Our starting design was a nanobody directed at Enhancer of rudimentary homolog from Peromyscus.

Target sequence: MSHTILLVQPHQEVRRQDLRYESVNECTEDVCKMYEEHLKRMNPNSPSITYDISQLFDFIDDLADPSCLVDRADTQTYQRYNKDWIKEKIYVLLPRQAQKAGK

Starting nanobody: QVQLQESGGGLVQPGGSLRLSCAASGRVSKYDRMSWFRQAPGKEREFVAVAERFLDKTFYADSVQGRFTVSRDDAKNTVYLQMNSLKPEDTAVYYCAIIRLIIYSGPYVYWGQGTQVTVSA

A model of the two together, with the target as the first chain:
Amino acid sequence: MSHTILLVQPHQEVRRQDLRYESVNECTEDVCKMYEEHLKRMNPNSPSITYDISQLFDFIDDLADPSCLVDRADTQTYQRYNKDWIKEKIYVLLPRQAQKAGK
Amino acid sequence: QVQLQESGGGLVQPGGSLRLSCAASGRVSKYDRMSWFRQAPGKEREFVAVAERFLDKTFYADSVQGRFTVSRDDAKNTVYLQMNSLKPEDTAVYYCAIIRLIIYSGPYVYWGQGTQVTVSA
């Protein structure tokens, strides 16, 4: 079975989906890509996509009850996490290194 | 846009204390990181401390851990740096920074003008 399963309805015209990943990081990257696809639909002629974290987190808040199931070590069960946990995992992945040296 | 105004710098003897303040005006998000950096003469600007409102966490450079405390007043969009047990090595211009996290680029950093801290006998 997959290490990580995202239960999500990406937008109102799509049914709820079970998206499967090999890691939490892969899952969080795909959540960002869902928002990027939303932005591309709204701005199809834009040459590039950048956004701040508050825009992404507003998008996540508007998703209909997203859940992340993560494989527990040494068991055959999943731990369920809500959208607030998903936001936290995205937040901590962003480089704090820029804060240390202005990199 | 964010504008930053630092205060509280000055001259202090070794072992003394100072408290720096930095008031942010403009749009500050609860996801922004509020940070202190410093630059000594002839050296590159270096990280000192950071406060995260979103996760309620603080982080420090090794050189100041245990002596400096960063705190914030979210209602005033203000960050503080309490500096205790000051050493001559802490002499620098101290800069406040607001770090806005941007996906696919490095973070955008708003800098203050700096406040001088001098530690000498």

We number residues sequentially along each chain, without an antibody numbering scheme. Every structure and binding outcome here came from computation rather than experiment.

The nanobody's CDR3 lay along the target, with L101 and I103 making backbone hydrogen bonds to target I53 and Y51, and both side chains resting on target L94. Binder Y31, F54 and L55 gathered around target Y91. Nearby, target R96 formed a salt bridge with binder E52 and also lay close to the positively charged binder R33.

Each mutant was built on the best design so far, our working design, and compared with it.

## Mutant 1: Y104L

According to the prediction, the Y104L variant bound the target better than the starting design. The CDR3 tyrosine had packed against target E36 and Y51 and hydrogen-bonded to E36. Leucine kept the packing and gave up the hydrogen bond, which was apparently dispensable, though the contacts do not explain the gain. We carried L104 forward.

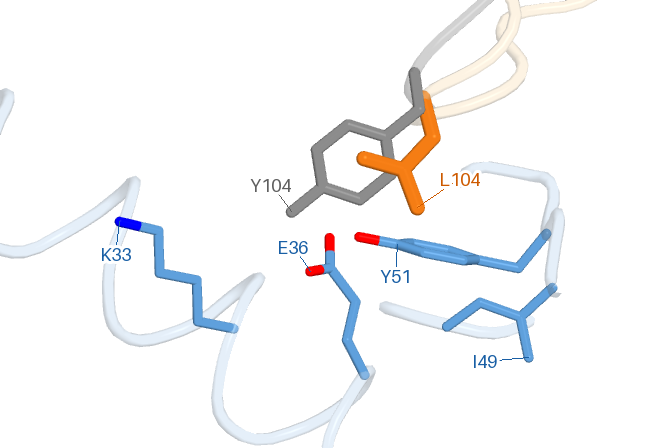
Y104L beside target E36 and Y51, with the old side chain gray, the new one orange and target residues blue. Throughout, dashed lines are the polar contacts of just the one model drawn; a bond that most other predictions lack is treated as absent in the text.

## Mutant 2: P107E

P107E was predicted to be unfavorable for binding. The CDR3 proline had rested on target A98, whereas glutamate lay against target R96 and Q97 and hydrogen-bonded to the backbone of Q97 and A98. Elsewhere, however, binder R33 lost hold of target Y91, and binder L101 stopped packing on target I53. Those losses may have outweighed the new bonds, and we kept proline.

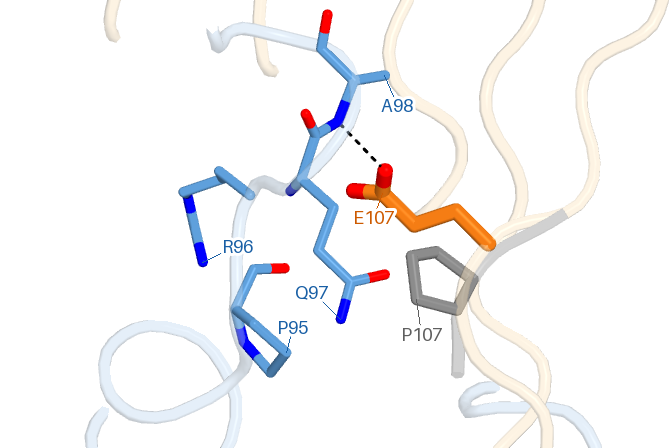
P107E with target P95, R96, Q97 and A98.

## Mutant 3: R33F+V50L+E52D+I99N

R33F+V50L+E52D+I99N yielded a binder expected to grip the target far less firmly than the working design. No reliable pose emerged. The replacements altered the residues that had bonded to target Y91 and R96, along with two near target A98 and Q99, but we could not assign blame among them. All were dropped.

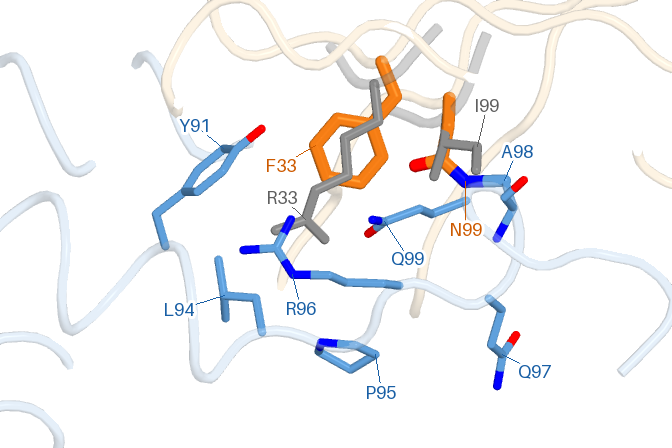
R33F and I99N with target Y91, R96, A98 and Q99.

## Mutant 4: Y31W+D32M+I103M+P107V

The Y31W+D32M+I103M+P107V variant was predicted to bind far worse and could not be placed with confidence. Binder Y31 had touched target I53, S54, F57 and Y91, and binder I103 had sat against target Y51 and L94. Reshaping both may have spoiled the fit, although the other replacements could have contributed. The working design stayed.

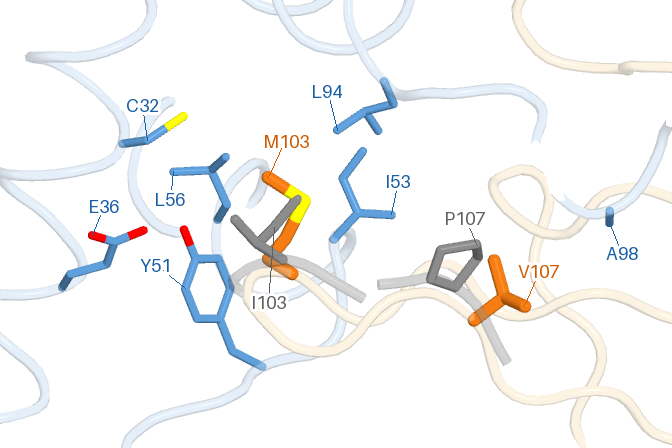
I103M and P107V with target Y51, L94 and A98.

## Mutant 5: E52R+L55G+L104R+P107E

In the prediction, E52R+L55G+L104R+P107E was strongly unfavorable. New salt bridges joined binder R52 to target E88, R104 to target E29 and E36, and E107 to target R96. But glycine gave up the packing of binder L55 on target E88 and Y91, the pose shifted, and binder Y31 and R33 lost their hydrogen bonds to Y91. Added salt bridges thus did not guarantee a better interface, and we discarded the set.

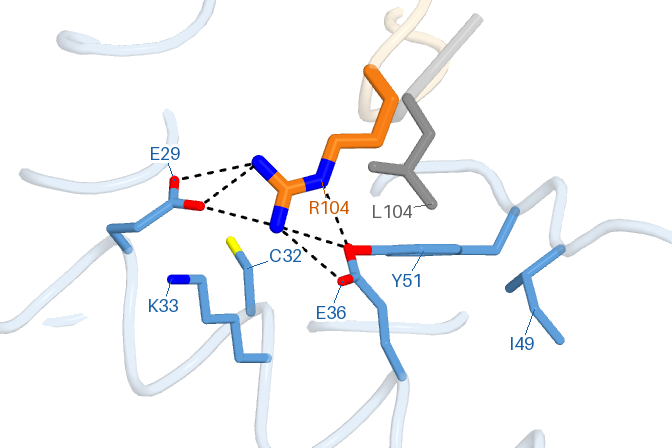
L104R with target E29, E36 and Y51.

## Mutant 6: L101K

L101K gave a binder with a weaker predicted grip. Lysine retained the backbone bond to target I53 and the packing on I53 and Y91, but lost target L94, while binder R33 let go of Y91. A charged side chain probably suited this hydrophobic patch less well, so leucine remained.

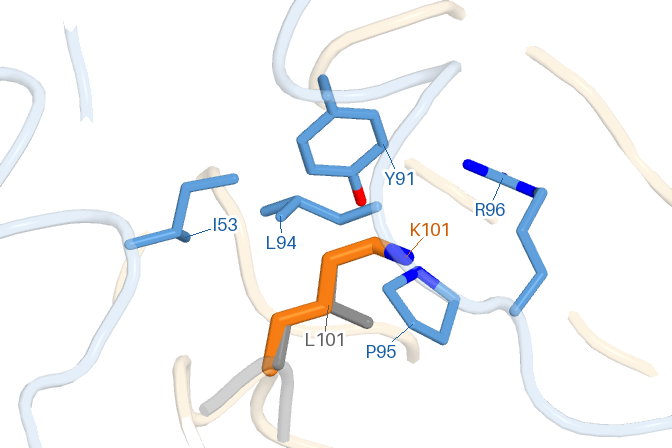
L101K with target I53, Y91 and L94.

## Mutant 7: L104R

According to the prediction, the L104R variant bound better than the working design. Leucine had packed against target E36 and Y51. Arginine gave up Y51 but formed salt bridges with both E29 and E36, acidic neighbors on a target helix that plausibly favor a long, positive side chain. This replacement had been part of mutant 5, whose result had concealed its value. We adopted R104.

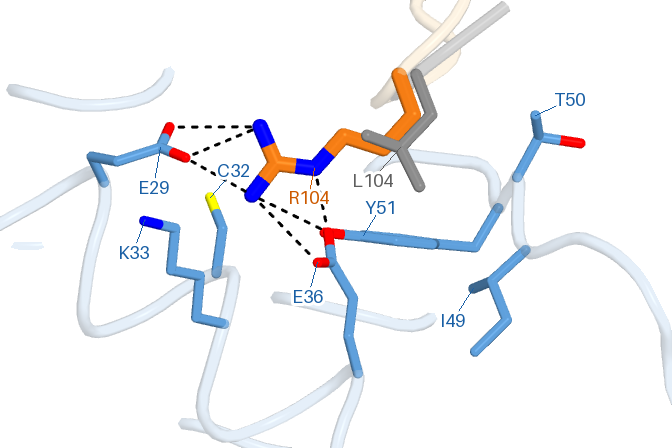
L104R with target E29, K33, E36 and Y51.

## Mutant 8: R33E+E52R+G106T+P107E

R33E+E52R+G106T+P107E was computed to be favorable for binding. Binder positions 33 and 52 traded charges. E33 now made the salt bridge to target R96 and hydrogen-bonded to target Y91 and Q99, while R52 bonded to Q99 and packed against R96 despite their like charges. In CDR3, where neither old residue had a steady contact by this stage, T106 met target Q97 and E107 bonded to the backbone of Q97 and A98. Binder Y31 lost touch with target Y91.

P107E alone had been unfavorable earlier, so its effect seemed to depend on its surroundings. This mutant could not apportion the credit, and all four replacements entered the working design.

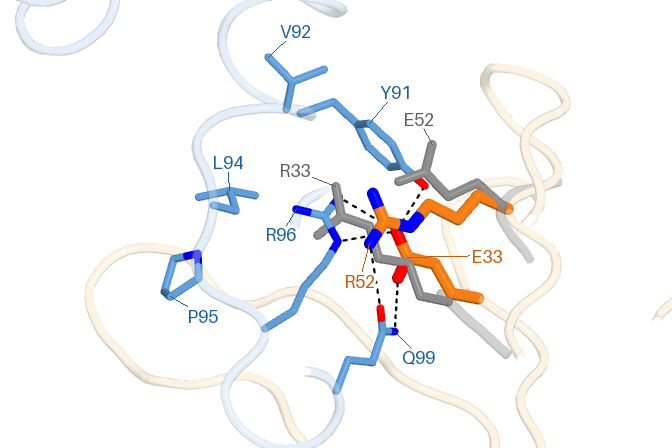
R33E and E52R with target Y91, R96 and Q99.

## Mutant 9: S105R

S105R yielded a binder expected to hold the target about as firmly as before. Serine and arginine alike only grazed target T50 and P95, so the added charge apparently found no partner. We kept serine.

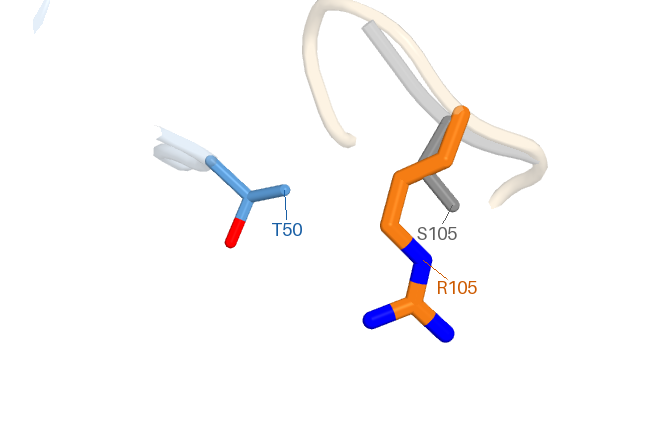
S105R near target T50.

## Mutant 10: R27L

The R27L variant's predicted binding was essentially unchanged. Neither side chain at this CDR1 position made lasting contact with the target, and new packing of binder E33 on target Y91 brought no clear benefit. R27 stayed.

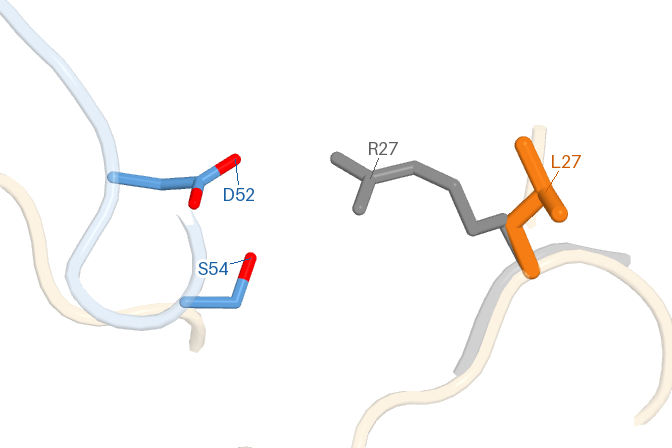
R27L with target D52 and S54.

## Mutant 11: R104I

R104I was strongly unfavorable in the prediction. Isoleucine packed on target E36, I49 and Y51, but the salt bridges to E29 and E36 were gone. As with leucine, hydrophobic contact seemed a poor substitute for charge pairing here. We retained arginine.

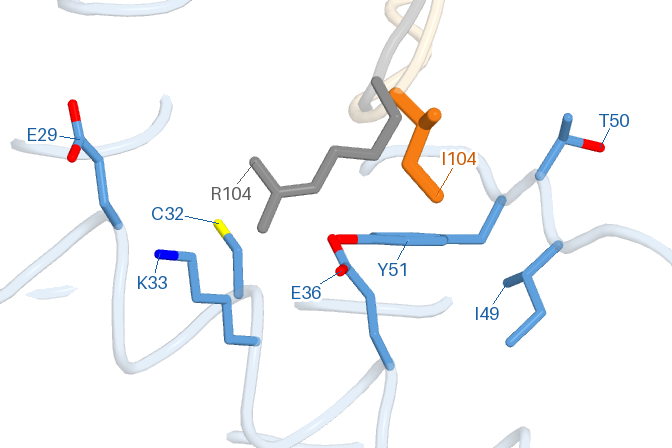
R104I with target E29, E36, I49 and Y51.

## Mutant 12: E107Q

E107Q produced a binder with a looser predicted hold. Glutamate had packed on target R96 and Q97 and bonded to the backbone of Q97 and A98; glutamine merely brushed that stretch. Binder R52 also lost its bond to target Q99. The two side chains are similar in size, which suggests that the negative charge mattered in this background. E107 stayed.

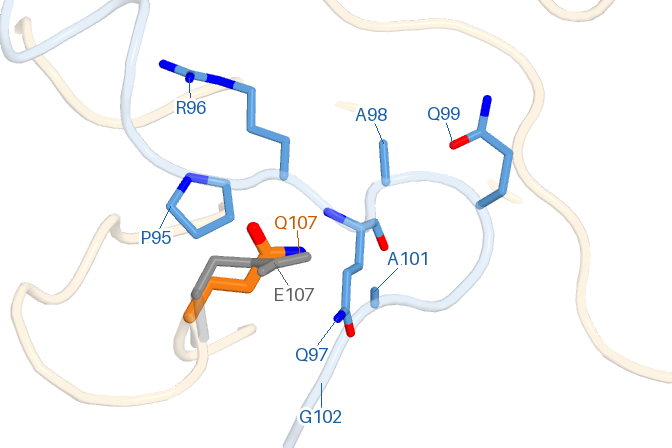
E107Q with target P95, R96, Q97 and A98.

## Mutant 13: E33P+I102V+R104I+E107Q

According to the prediction, the E33P+I102V+R104I+E107Q variant bound far worse, and its pose was uncertain. R104I and E107Q had each been unfavorable alone. In addition, proline removed the charge that had paired with target R96, and valine shortened a side chain resting on target D52, though their separate effects were unknown. We kept none of them.

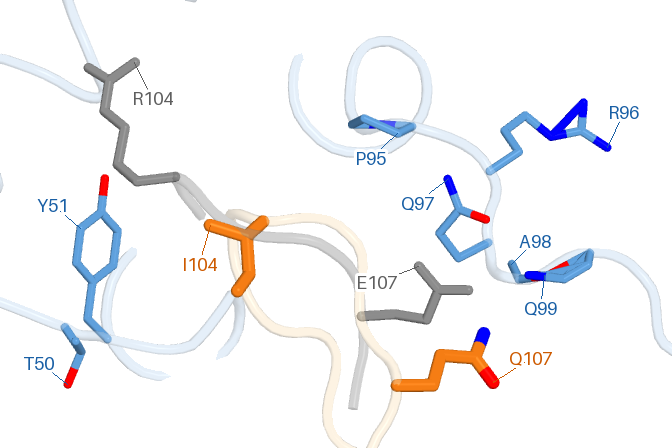
E107Q and R104I with target Y51, R96, Q97 and A98.

## Mutant 14: R100L

R100L was modelled as unfavorable for binding. The CDR3 arginine had packed against target D52, whereas leucine found no stable contact, and binder T106 slipped off target Q97. Arginine's reach, and perhaps its charge near an aspartate, may have helped seat the loop. It was retained.

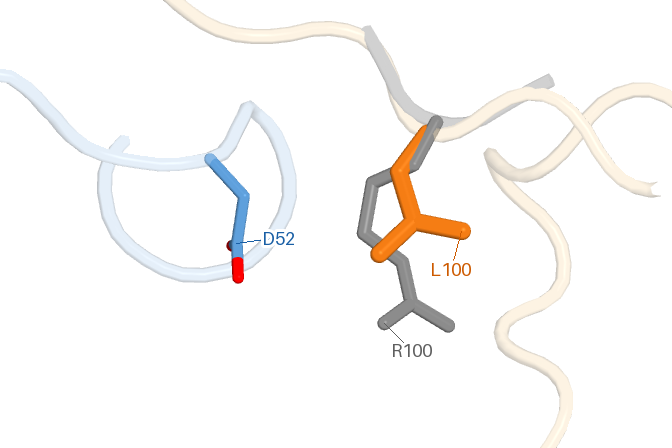
R100L near target D52.

## Mutant 15: E33R

E33R yielded a binder expected to grip far less firmly. Arginine hydrogen-bonded to target Y91 and the backbone of P95, but the salt bridge to R96 and the bond to Q99 disappeared. Binder F37, V50 and R52 also lost packing on target A98, Q99 and R96, respectively.

The starting design had carried R33 alongside an acidic E52. Now both positions were positive, probably leaving too little to balance target R96. We kept E33.

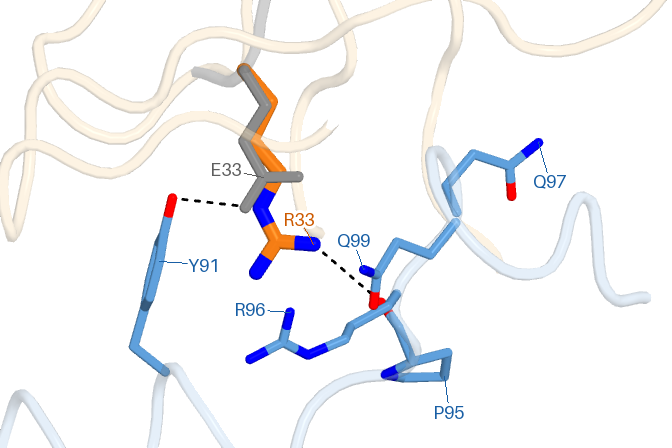
E33R with target Y91, P95, R96 and Q99.

## Mutant 16: Y31S+R100H+L101Y+E107M

The Y31S+R100H+L101Y+E107M variant was predicted to bind far worse, with no trustworthy placement on the target. It shrank the binder's tyrosine against target I53, S54 and F57, enlarged the leucine beside target L94, and replaced the residues meeting target D52 and Q97. Any of these could have contributed, and the working design stood.

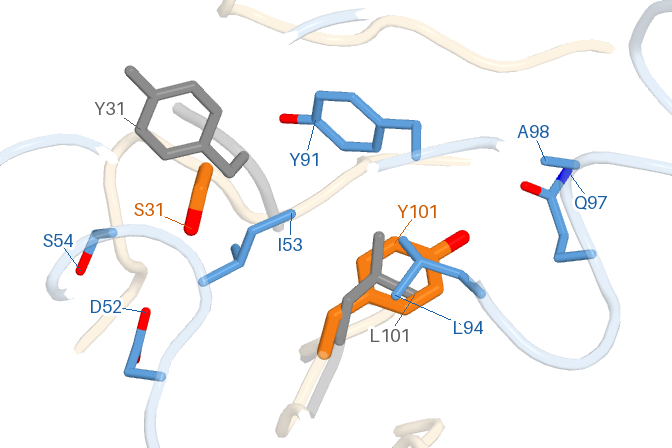
L101Y and Y31S with target I53, S54, Y91 and L94.

## Mutant 17: I103L

I103L had little effect on predicted binding. Leucine preserved the backbone bond to target Y51 and the packing on Y51, L56 and L94, and also reached target C32 and I53. The pocket seemed to accept either isomer without rewarding the extra contacts, so isoleucine stayed.

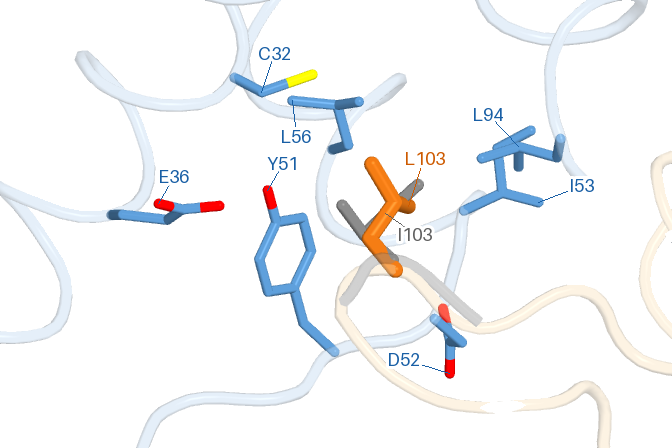
I103L with target C32, Y51, I53, L56 and L94.

## Mutant 18: S105T

S105T gave a binder with about the same predicted grip. Serine had lightly touched target T50 and P95, and threonine only skimmed P95. Like arginine, it made little difference at this peripheral position, and we kept serine.

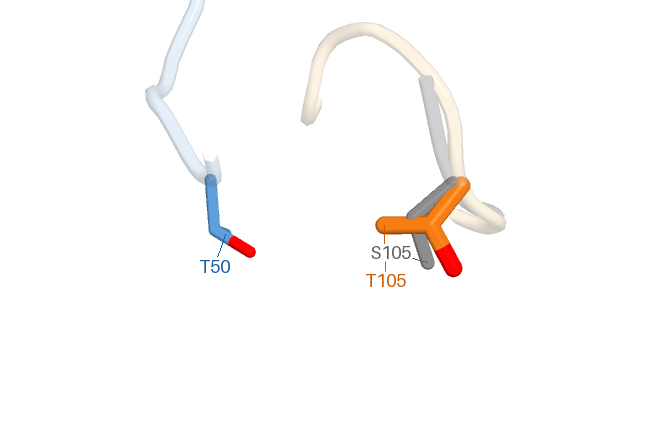
S105T near target T50.

## What the target favored

The best design overall was mutant 8, carrying R33E+E52R+Y104R+G106T+P107E relative to the start. It was predicted to bind far better than the starting nanobody, with a confidently modelled interface.

Final nanobody: QVQLQESGGGLVQPGGSLRLSCAASGRVSKYDEMSWFRQAPGKEREFVAVARRFLDKTFYADSVQGRFTVSRDDAKNTVYLQMNSLKPEDTAVYYCAIIRLIIRSTEYVYWGQGTQVTVSA

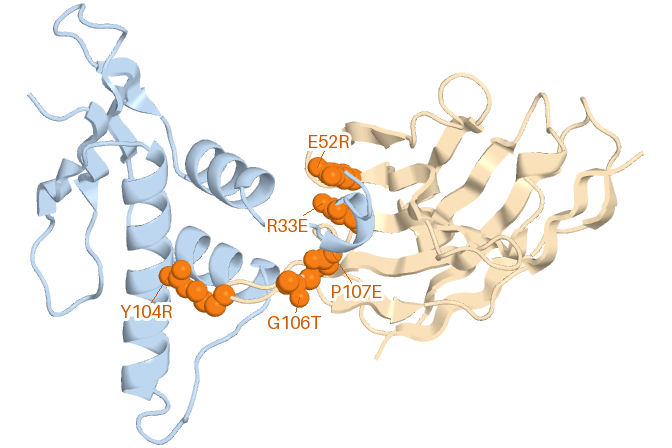
The whole final complex, with the target pale blue, the binder pale orange and side chains that differ from the start as orange spheres.

The predictions favored a CDR3 held by backbone bonds from binder positions 101 and 103 to target I53 and Y51, with aliphatic side chains against target L94: leucine at 101, and isoleucine or leucine at 103. Binder Y31, F54 and L55 covered the neighboring surface around target F57 and Y91, although none was tested alone.

Around that core, the predictions favored matched charges: arginine at binder 104 for target E29 and E36, arginine at 100 beside target D52, and glutamates at 33 and 107 for the target stretch from R96 to Q99. Those glutamates were favored in the company of R52 and T106, whose own contributions were never isolated. Binder positions 27 and 105 tolerated the replacements tried.

In this setting, the predictions argued against lysine at binder 101, hydrophobic replacements for arginine at 100 or 104, neutralizing E107, and placing arginines at both 33 and 52.